# Side-chain swaps in a minibinder against an archaeal DUF1697 protein

An arginine stands out on one strand of the target, an archaeal DUF1697 domain-containing protein, placing a positive charge beside hydrophobic strand residues and helical leucines.

Target sequence: MNEWRAGVAFVRGINMYGNLRITKEEMIAACKQIENECIRILGSVKTDNILFEKRGIHYAAVGSKLEKVLTSHFGRKIFVTVRSAGTLAMLLHALPGR

Starting minibinder, 77 residues: ESLSERIARLQRRARRLKREGRPVEAEIVEIYVLFLQMHQETDSPANKARVARPARLFAREVGGFNPDPGNGFDLEQ

The two are predicted to dock like this:
């Protein structure tokens, strides 16, 4: 069994100029549609920062599933950026002056 | 130190890191703060417990930079 790994998904382009409005509760409910044995949606901070755990699948798959359900919710393409501790750690090791 | 004070202090740290040209470290602190904010906003003990473990695991997995040195990553207190 793979361990649970934490991540965050940043939802782009919502609540701008009153367009693509969603409440925090609606966002959480929409995102929870992707939950399964490999994905847990922990919740959100504001409407656009989705905190999650995953196991046995790639972070990119979580991002793609979130984009799909949110695109369906809003009726237009929604982009999601996913961040993981592992990617940030790799970026740190590449930085000069550490 | 309260959780609110800890969050504010870390937000200030992230801003300082950005000013110092250290945006990756700033992003690590900002994401850690998101987990702290969710823990603070969650109103049931069961849900708080579900958030505390992921926050701790995130901080441990980021090697080479501790977002909150000296305080550990335990949110169960």
């Amino acid at each position: 069994m793979n361990e649970w790994r934490a991540g965050v998904a940043f939802v782009r382009g919502i609540n701008m100029y009153g367009n693509l409005r969603i409440t925090k509760e609606e966002m959480i409910a929409a995102c929870k549609q992707i939950e399964n044995e490999c994905i847990r949606i922990l919740g959100s901070v504001k409407t656009d920062n989705i905190l999650f755990e995953k196991r046995g699948i790639h972070y990119a798959a979580v991002g793609s599933k979130l984009e799909k359900v949110l695109t369906s919710h809003f009726g237009r393409k929604i982009f999601v950026t996913v961040r993981s501790a592992g990617t940030l750690a790799m970026l740190l090791h590449a930085l000069p002056g550490r | 130190e309260s959780l609110s004070e800890r969050i504010a202090r870390l937000q200030r740290r992230a801003r300082r890191l950005k000013r110092e040209g250290r945006p990756v470290e700033a992003e690590i602190v900002e994401i850690y703060v998101l987990f702290l904010q969710m823990h603070q906003e969650t109103d049931s003990p069961a849900n708080k417990a579900r958030v505390a473990r992921p926050a701790r695991l995130f901080a441990r997995e980021v090697g080479g930079f501790n977002p909150d040195p000296g305080n550990g990553f335990d949110l169960e207190q």

All structures here, and all verdicts on whether a swap helps, harms or preserves binding, are computed rather than measured. Each candidate is built on and compared with the template, the best design so far.

## Glutamate 41 to tyrosine

On the binder's second helix, Glu41 forms a salt bridge with target Lys24. What happens with tyrosine there?

Prediction: The candidate ranks lower. Tyr41 finds no steady partner and the binder shifts, probably because a neutral ring cannot replace the charge pairing.

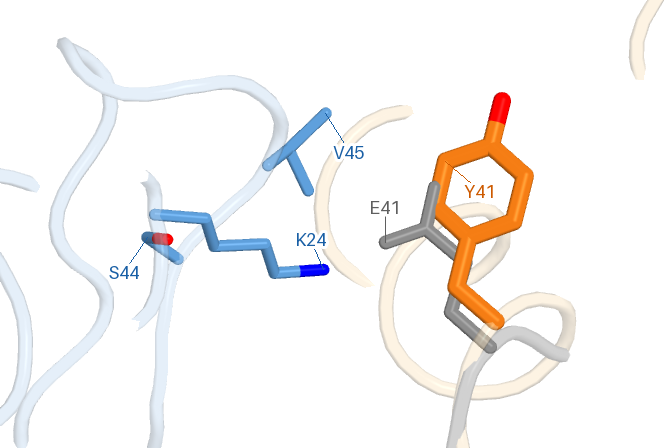
Glutamate 41 to tyrosine, with the old side chain gray, the new one orange, and target Lys24, Ser44 and Val45 blue. The close-ups each come from a single predicted structure, whose polar contacts are dashed; a bond that most other predictions lack is treated as absent in the text.

## Glutamate 27 to tyrosine

Binder Glu27, also on helix 2, pairs with target Arg83 and rests against Leu88. How does tyrosine compare?

Prediction: It is strongly disfavored by the calculation. No reliable binding arrangement emerges, suggesting that the arginine needs an acidic partner.

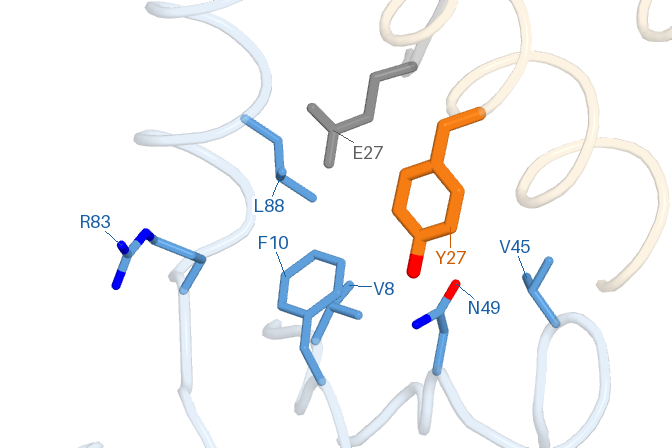
Glutamate 27 to tyrosine, with target Phe10, Arg83 and Leu88.

## Glutamate 27 to glutamine, glutamine 37 to lysine

What if Glu27, the partner of target Arg83, becomes glutamine, while binder Gln37, against target Val45, becomes lysine?

Prediction: This pair ranks far lower, and the binder cannot be placed with confidence. Glutamine keeps glutamate's shape without its charge, again implicating the salt bridge, although the lysine may contribute.

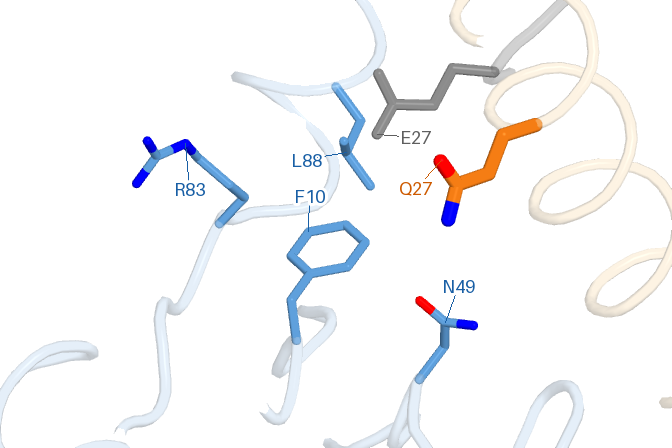
Glutamate 27 to glutamine, with target Arg83 and Leu88.

## Methionine 38 to leucine, glutamate 61 to aspartate

Met38 on helix 2 lies across target Leu42, Gly43, Ser44, Val45 and Leu51, while Glu61 on helix 3 pairs with target Arg5. How do leucine and aspartate fare in their places?

Prediction: The candidate ranks higher and becomes the template. Leu38 keeps target Leu42, Gly43 and Leu51, Asp61 retains the salt bridge, and binder Glu27 now also packs against target Arg83. Shorter, less flexible side chains may cost less to hold still, but neither swap can be credited alone.

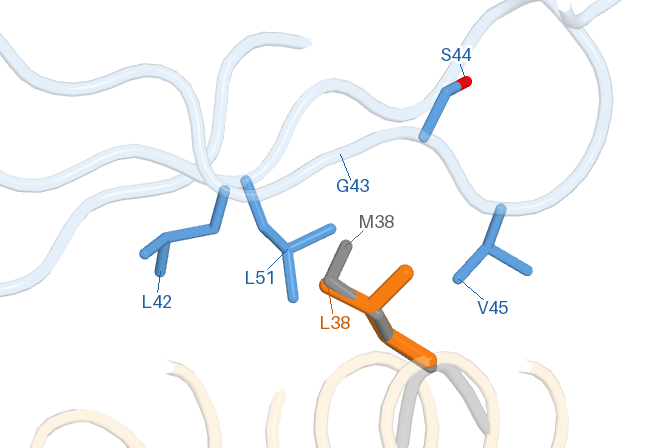
Methionine 38 to leucine, with target Leu42, Gly43 and Leu51.

## Leucine 57 to proline

Leu57 on binder helix 3 only grazes target Glu3 and Trp4. What does proline do here?

Prediction: The swap is expected to be severely damaging, and no dependable complex results. Proline lacks the backbone hydrogen used in helical bonding, so it probably distorts the helix.

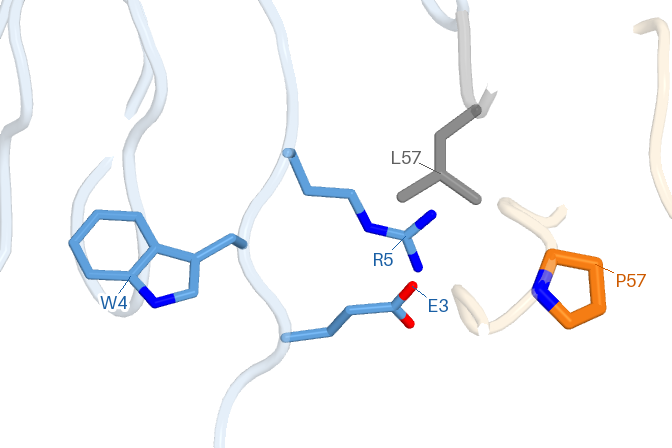
Leucine 57 to proline, overlaid on the template's pose, with target Glu3, Trp4 and Arg5.

## Leucine 34 to valine, leucine 38 to glutamine

Leu34 on helix 2 nestles among target Phe10, Val45, Asn49 and Leu51, and binder Leu38 shares Leu51. What follows from valine at 34 and glutamine at 38?

Prediction: The calculation strongly disfavors the pair and leaves the binder's placement uncertain. Valine shortens one hydrophobic side chain and glutamine makes the other polar; either could spoil the packing.

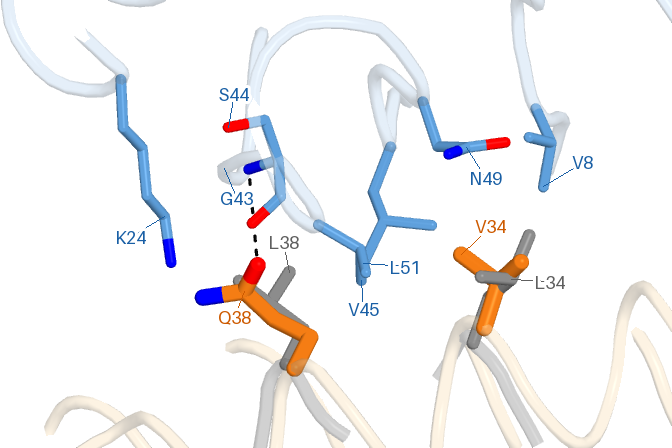
Leucine 34 to valine and leucine 38 to glutamine, with target Val45, Asn49 and Leu51.

## Leucine 34 to histidine

How does histidine alone fare in Leu34's place against target Phe10 and Leu51?

Prediction: It ranks far lower, with no trustworthy fit. A flat, polar ring seems poorly matched to this largely hydrophobic patch.

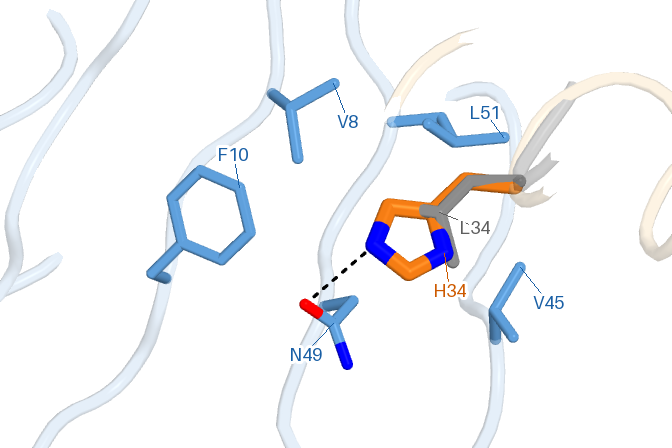
Leucine 34 to histidine, with target Phe10, Val45 and Leu51.

## Valine 24 to alanine, leucine 34 to tyrosine

Val24 on helix 2 touches the target's helical Leu91 and Leu92, while Leu34 faces its strands. What if they become alanine and tyrosine, respectively?

Prediction: Together they are predicted to be very damaging, and no convincing pose appears. Tyrosine may crowd the strands, though lost packing at 24 could also matter.

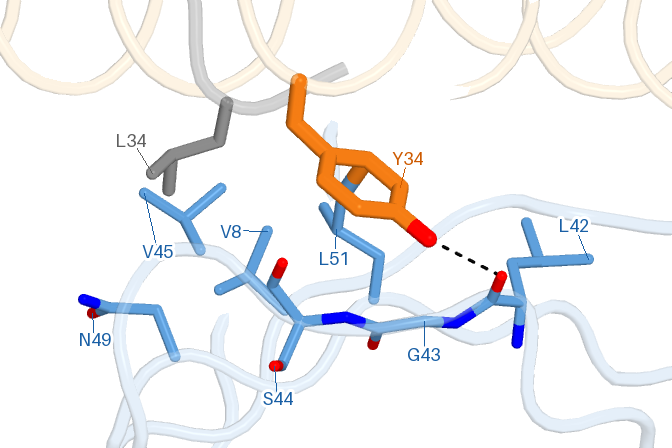
Leucine 34 to tyrosine, with target Val45, Asn49 and Leu51.

## Leucine 38 to alanine, phenylalanine 65 to asparagine

Binder Leu38 covers target Leu42, Gly43 and Leu51, while Phe65, in a binder loop, brushes target Leu92. What comes of alanine at 38 and asparagine at 65?

Prediction: The candidate falls far below the template, its docking unresolved. Alanine probably leaves a gap over the strands, but the loop swap may share responsibility.

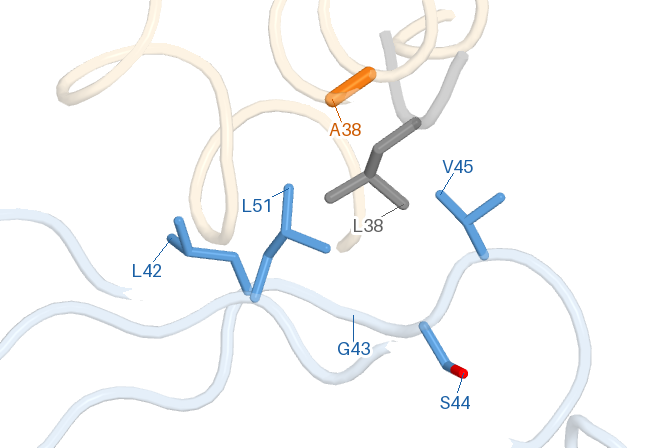
Leucine 38 to alanine, overlaid on the template's pose, with target Leu42, Gly43 and Leu51.

## Leucine 34 to tyrosine, glutamine 37 to glycine

Binder Leu34 and Gln37 both touch target Val45. How does tyrosine at 34 fare with glycine at 37?

Prediction: The combination is heavily disfavored and yields no credible complex. Tyrosine's bulk is again a suspect, and flexible glycine may loosen helix 2.

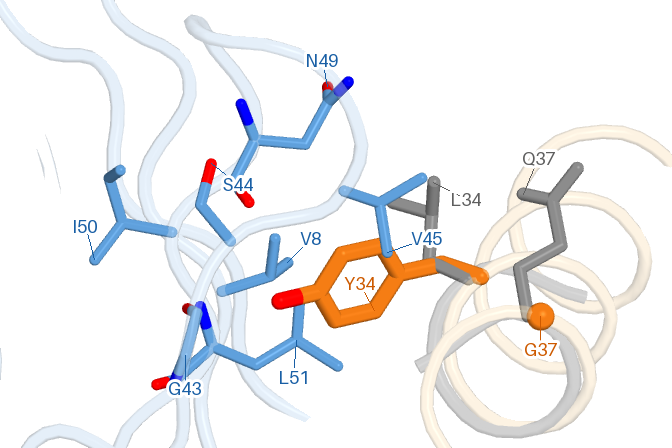
Leucine 34 to tyrosine and glutamine 37 to glycine, overlaid on the template's pose, with target Val45, Asn49 and Leu51.

## Valine 24 to threonine

What happens when binder Val24, against target Leu91 and Leu92, becomes threonine?

Prediction: The swap is predicted to be tolerated, ranking about level, and the template stays. Thr24 keeps Leu92 but loses Leu91. Its valine-like branching may preserve enough packing.

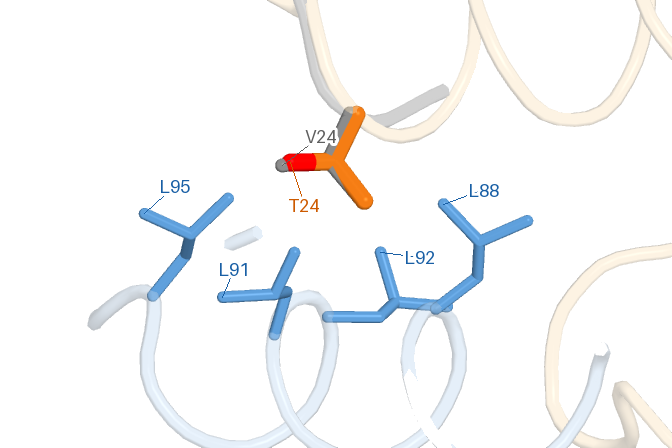
Valine 24 to threonine, with target Leu91 and Leu92.

## Leucine 34 to glutamate

What if glutamate replaces binder Leu34 among target Phe10, Val45, Asn49 and Leu51?

Prediction: It ranks far lower. Glu34 hydrogen-bonds to Asn49 and still touches Leu51, but loses Phe10 and Val45. The new bond probably cannot repay the lost packing and the cost of burying a charge.

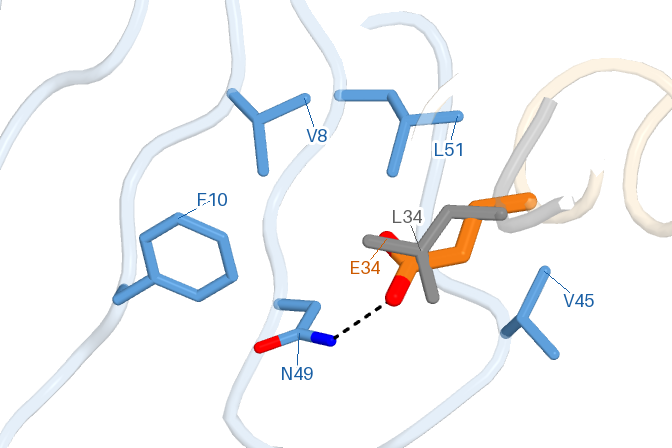
Leucine 34 to glutamate, with target Phe10, Asn49 and Leu51.

## Isoleucine 31 to methionine, phenylalanine 35 to valine

On helix 2, Ile31 meets target Val8, Phe10 and Arg83, and Phe35 meets target Ala6 and Leu51. How do methionine and valine compare?

Prediction: The calculation strongly disfavors them. Met31 contacts target Arg83, Ser84 and Leu88, abandoning Val8 and Phe10, while Val35 reaches only Leu51. Thinner coverage of the strands is a plausible cause, though the swaps' effects cannot be separated.

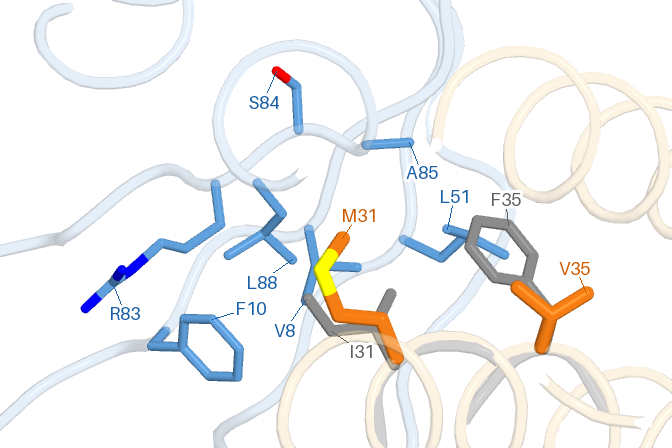
Isoleucine 31 to methionine and phenylalanine 35 to valine, with target Val8, Phe10, Leu51 and Arg83.

## Proline 54 to alanine

Pro54 in binder helix 3 sits against target Leu42 and Glu53. What does alanine change?

Prediction: This swap is predicted to be advantageous and joins the template. Ala54 touches only Glu53, but binder Leu57 now settles against target Trp4. Alanine favors helices, so a more regular backbone may explain the gain.

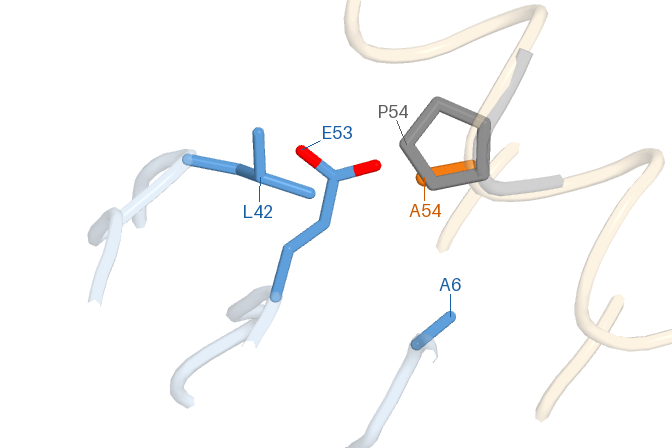
Proline 54 to alanine, with target Ala6, Leu42 and Glu53.

## Isoleucine 31 to tyrosine

How does tyrosine fare where binder Ile31 touches target Val8, Phe10 and Arg83?

Prediction: The candidate ranks lower. Tyr31 keeps Phe10 and Arg83 but trades Val8 for target Leu88, suggesting that the ring fits the strand surface less snugly than isoleucine.

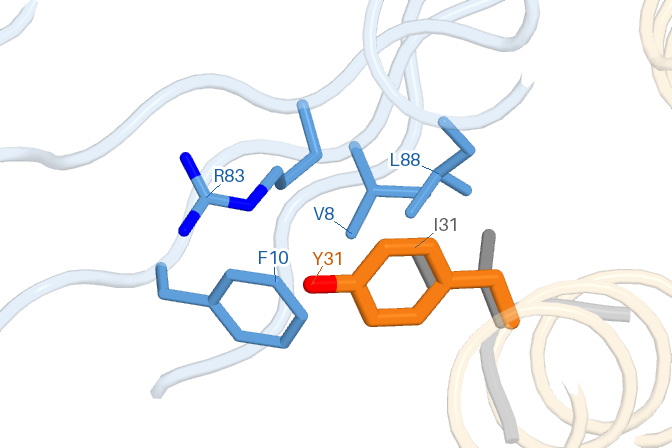
Isoleucine 31 to tyrosine, with target Val8, Phe10, Arg83 and Leu88.

## Isoleucine 28 to alanine

Ile28 on helix 2 leans on target Leu88 and Leu92. What is the effect of alanine?

Prediction: The ranking is essentially unchanged, and the template is kept. Ala28 only skims Leu88, while binder Glu25 gains a salt bridge with target Arg98 that may offset the lost packing.

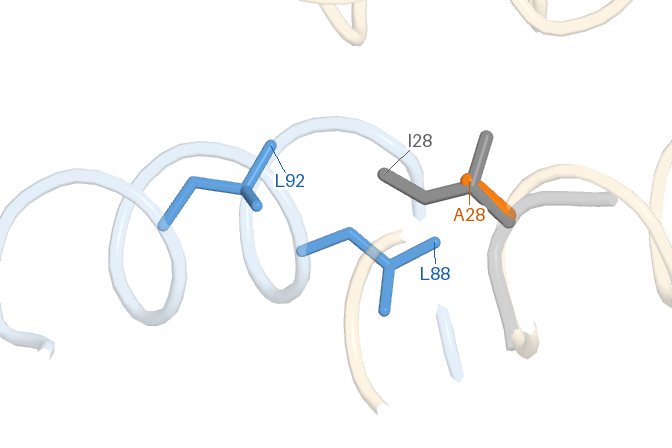
Isoleucine 28 to alanine, with target Leu88 and Leu92.

## What does this target want from a binder?

The best design carries methionine 38 to leucine, proline 54 to alanine and glutamate 61 to aspartate. It ranks far above the start, and its interface is confidently predicted.

Final sequence: ESLSERIARLQRRARRLKREGRPVEAEIVEIYVLFLQLHQETDSPANKARVARAARLFARDVGGFNPDPGNGFDLEQ

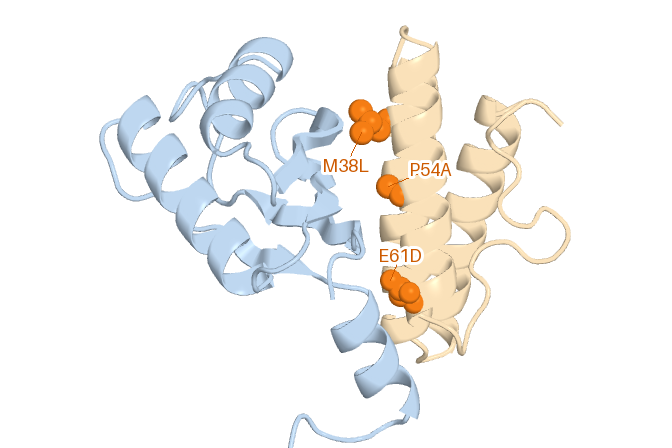
The final complex, with the target pale blue, the binder pale orange and side chains that differ from the start as orange spheres.

The predictions favor a hydrophobic face on binder helix 2 that covers the target's strands: isoleucine at 31, leucine at 34 and 38, and probably phenylalanine at 35. Position 34 looks especially demanding, since every candidate altering it ranks far lower. The evidence for 35 and 38 comes only from paired swaps.

Around that core, they favor acidic binder residues opposite the target's positive charges: Glu27 with Arg83, Glu41 with Lys24 and, less directly tested, Asp61 with Arg5. Binder positions 24 and 28, facing the target's helical leucines, are more forgiving and accept threonine and alanine, respectively.

The calculations argue against removing the charge at 27 or 41, placing polar or bulky side chains at 31 or 34, and having proline at 54 or 57 in helix 3.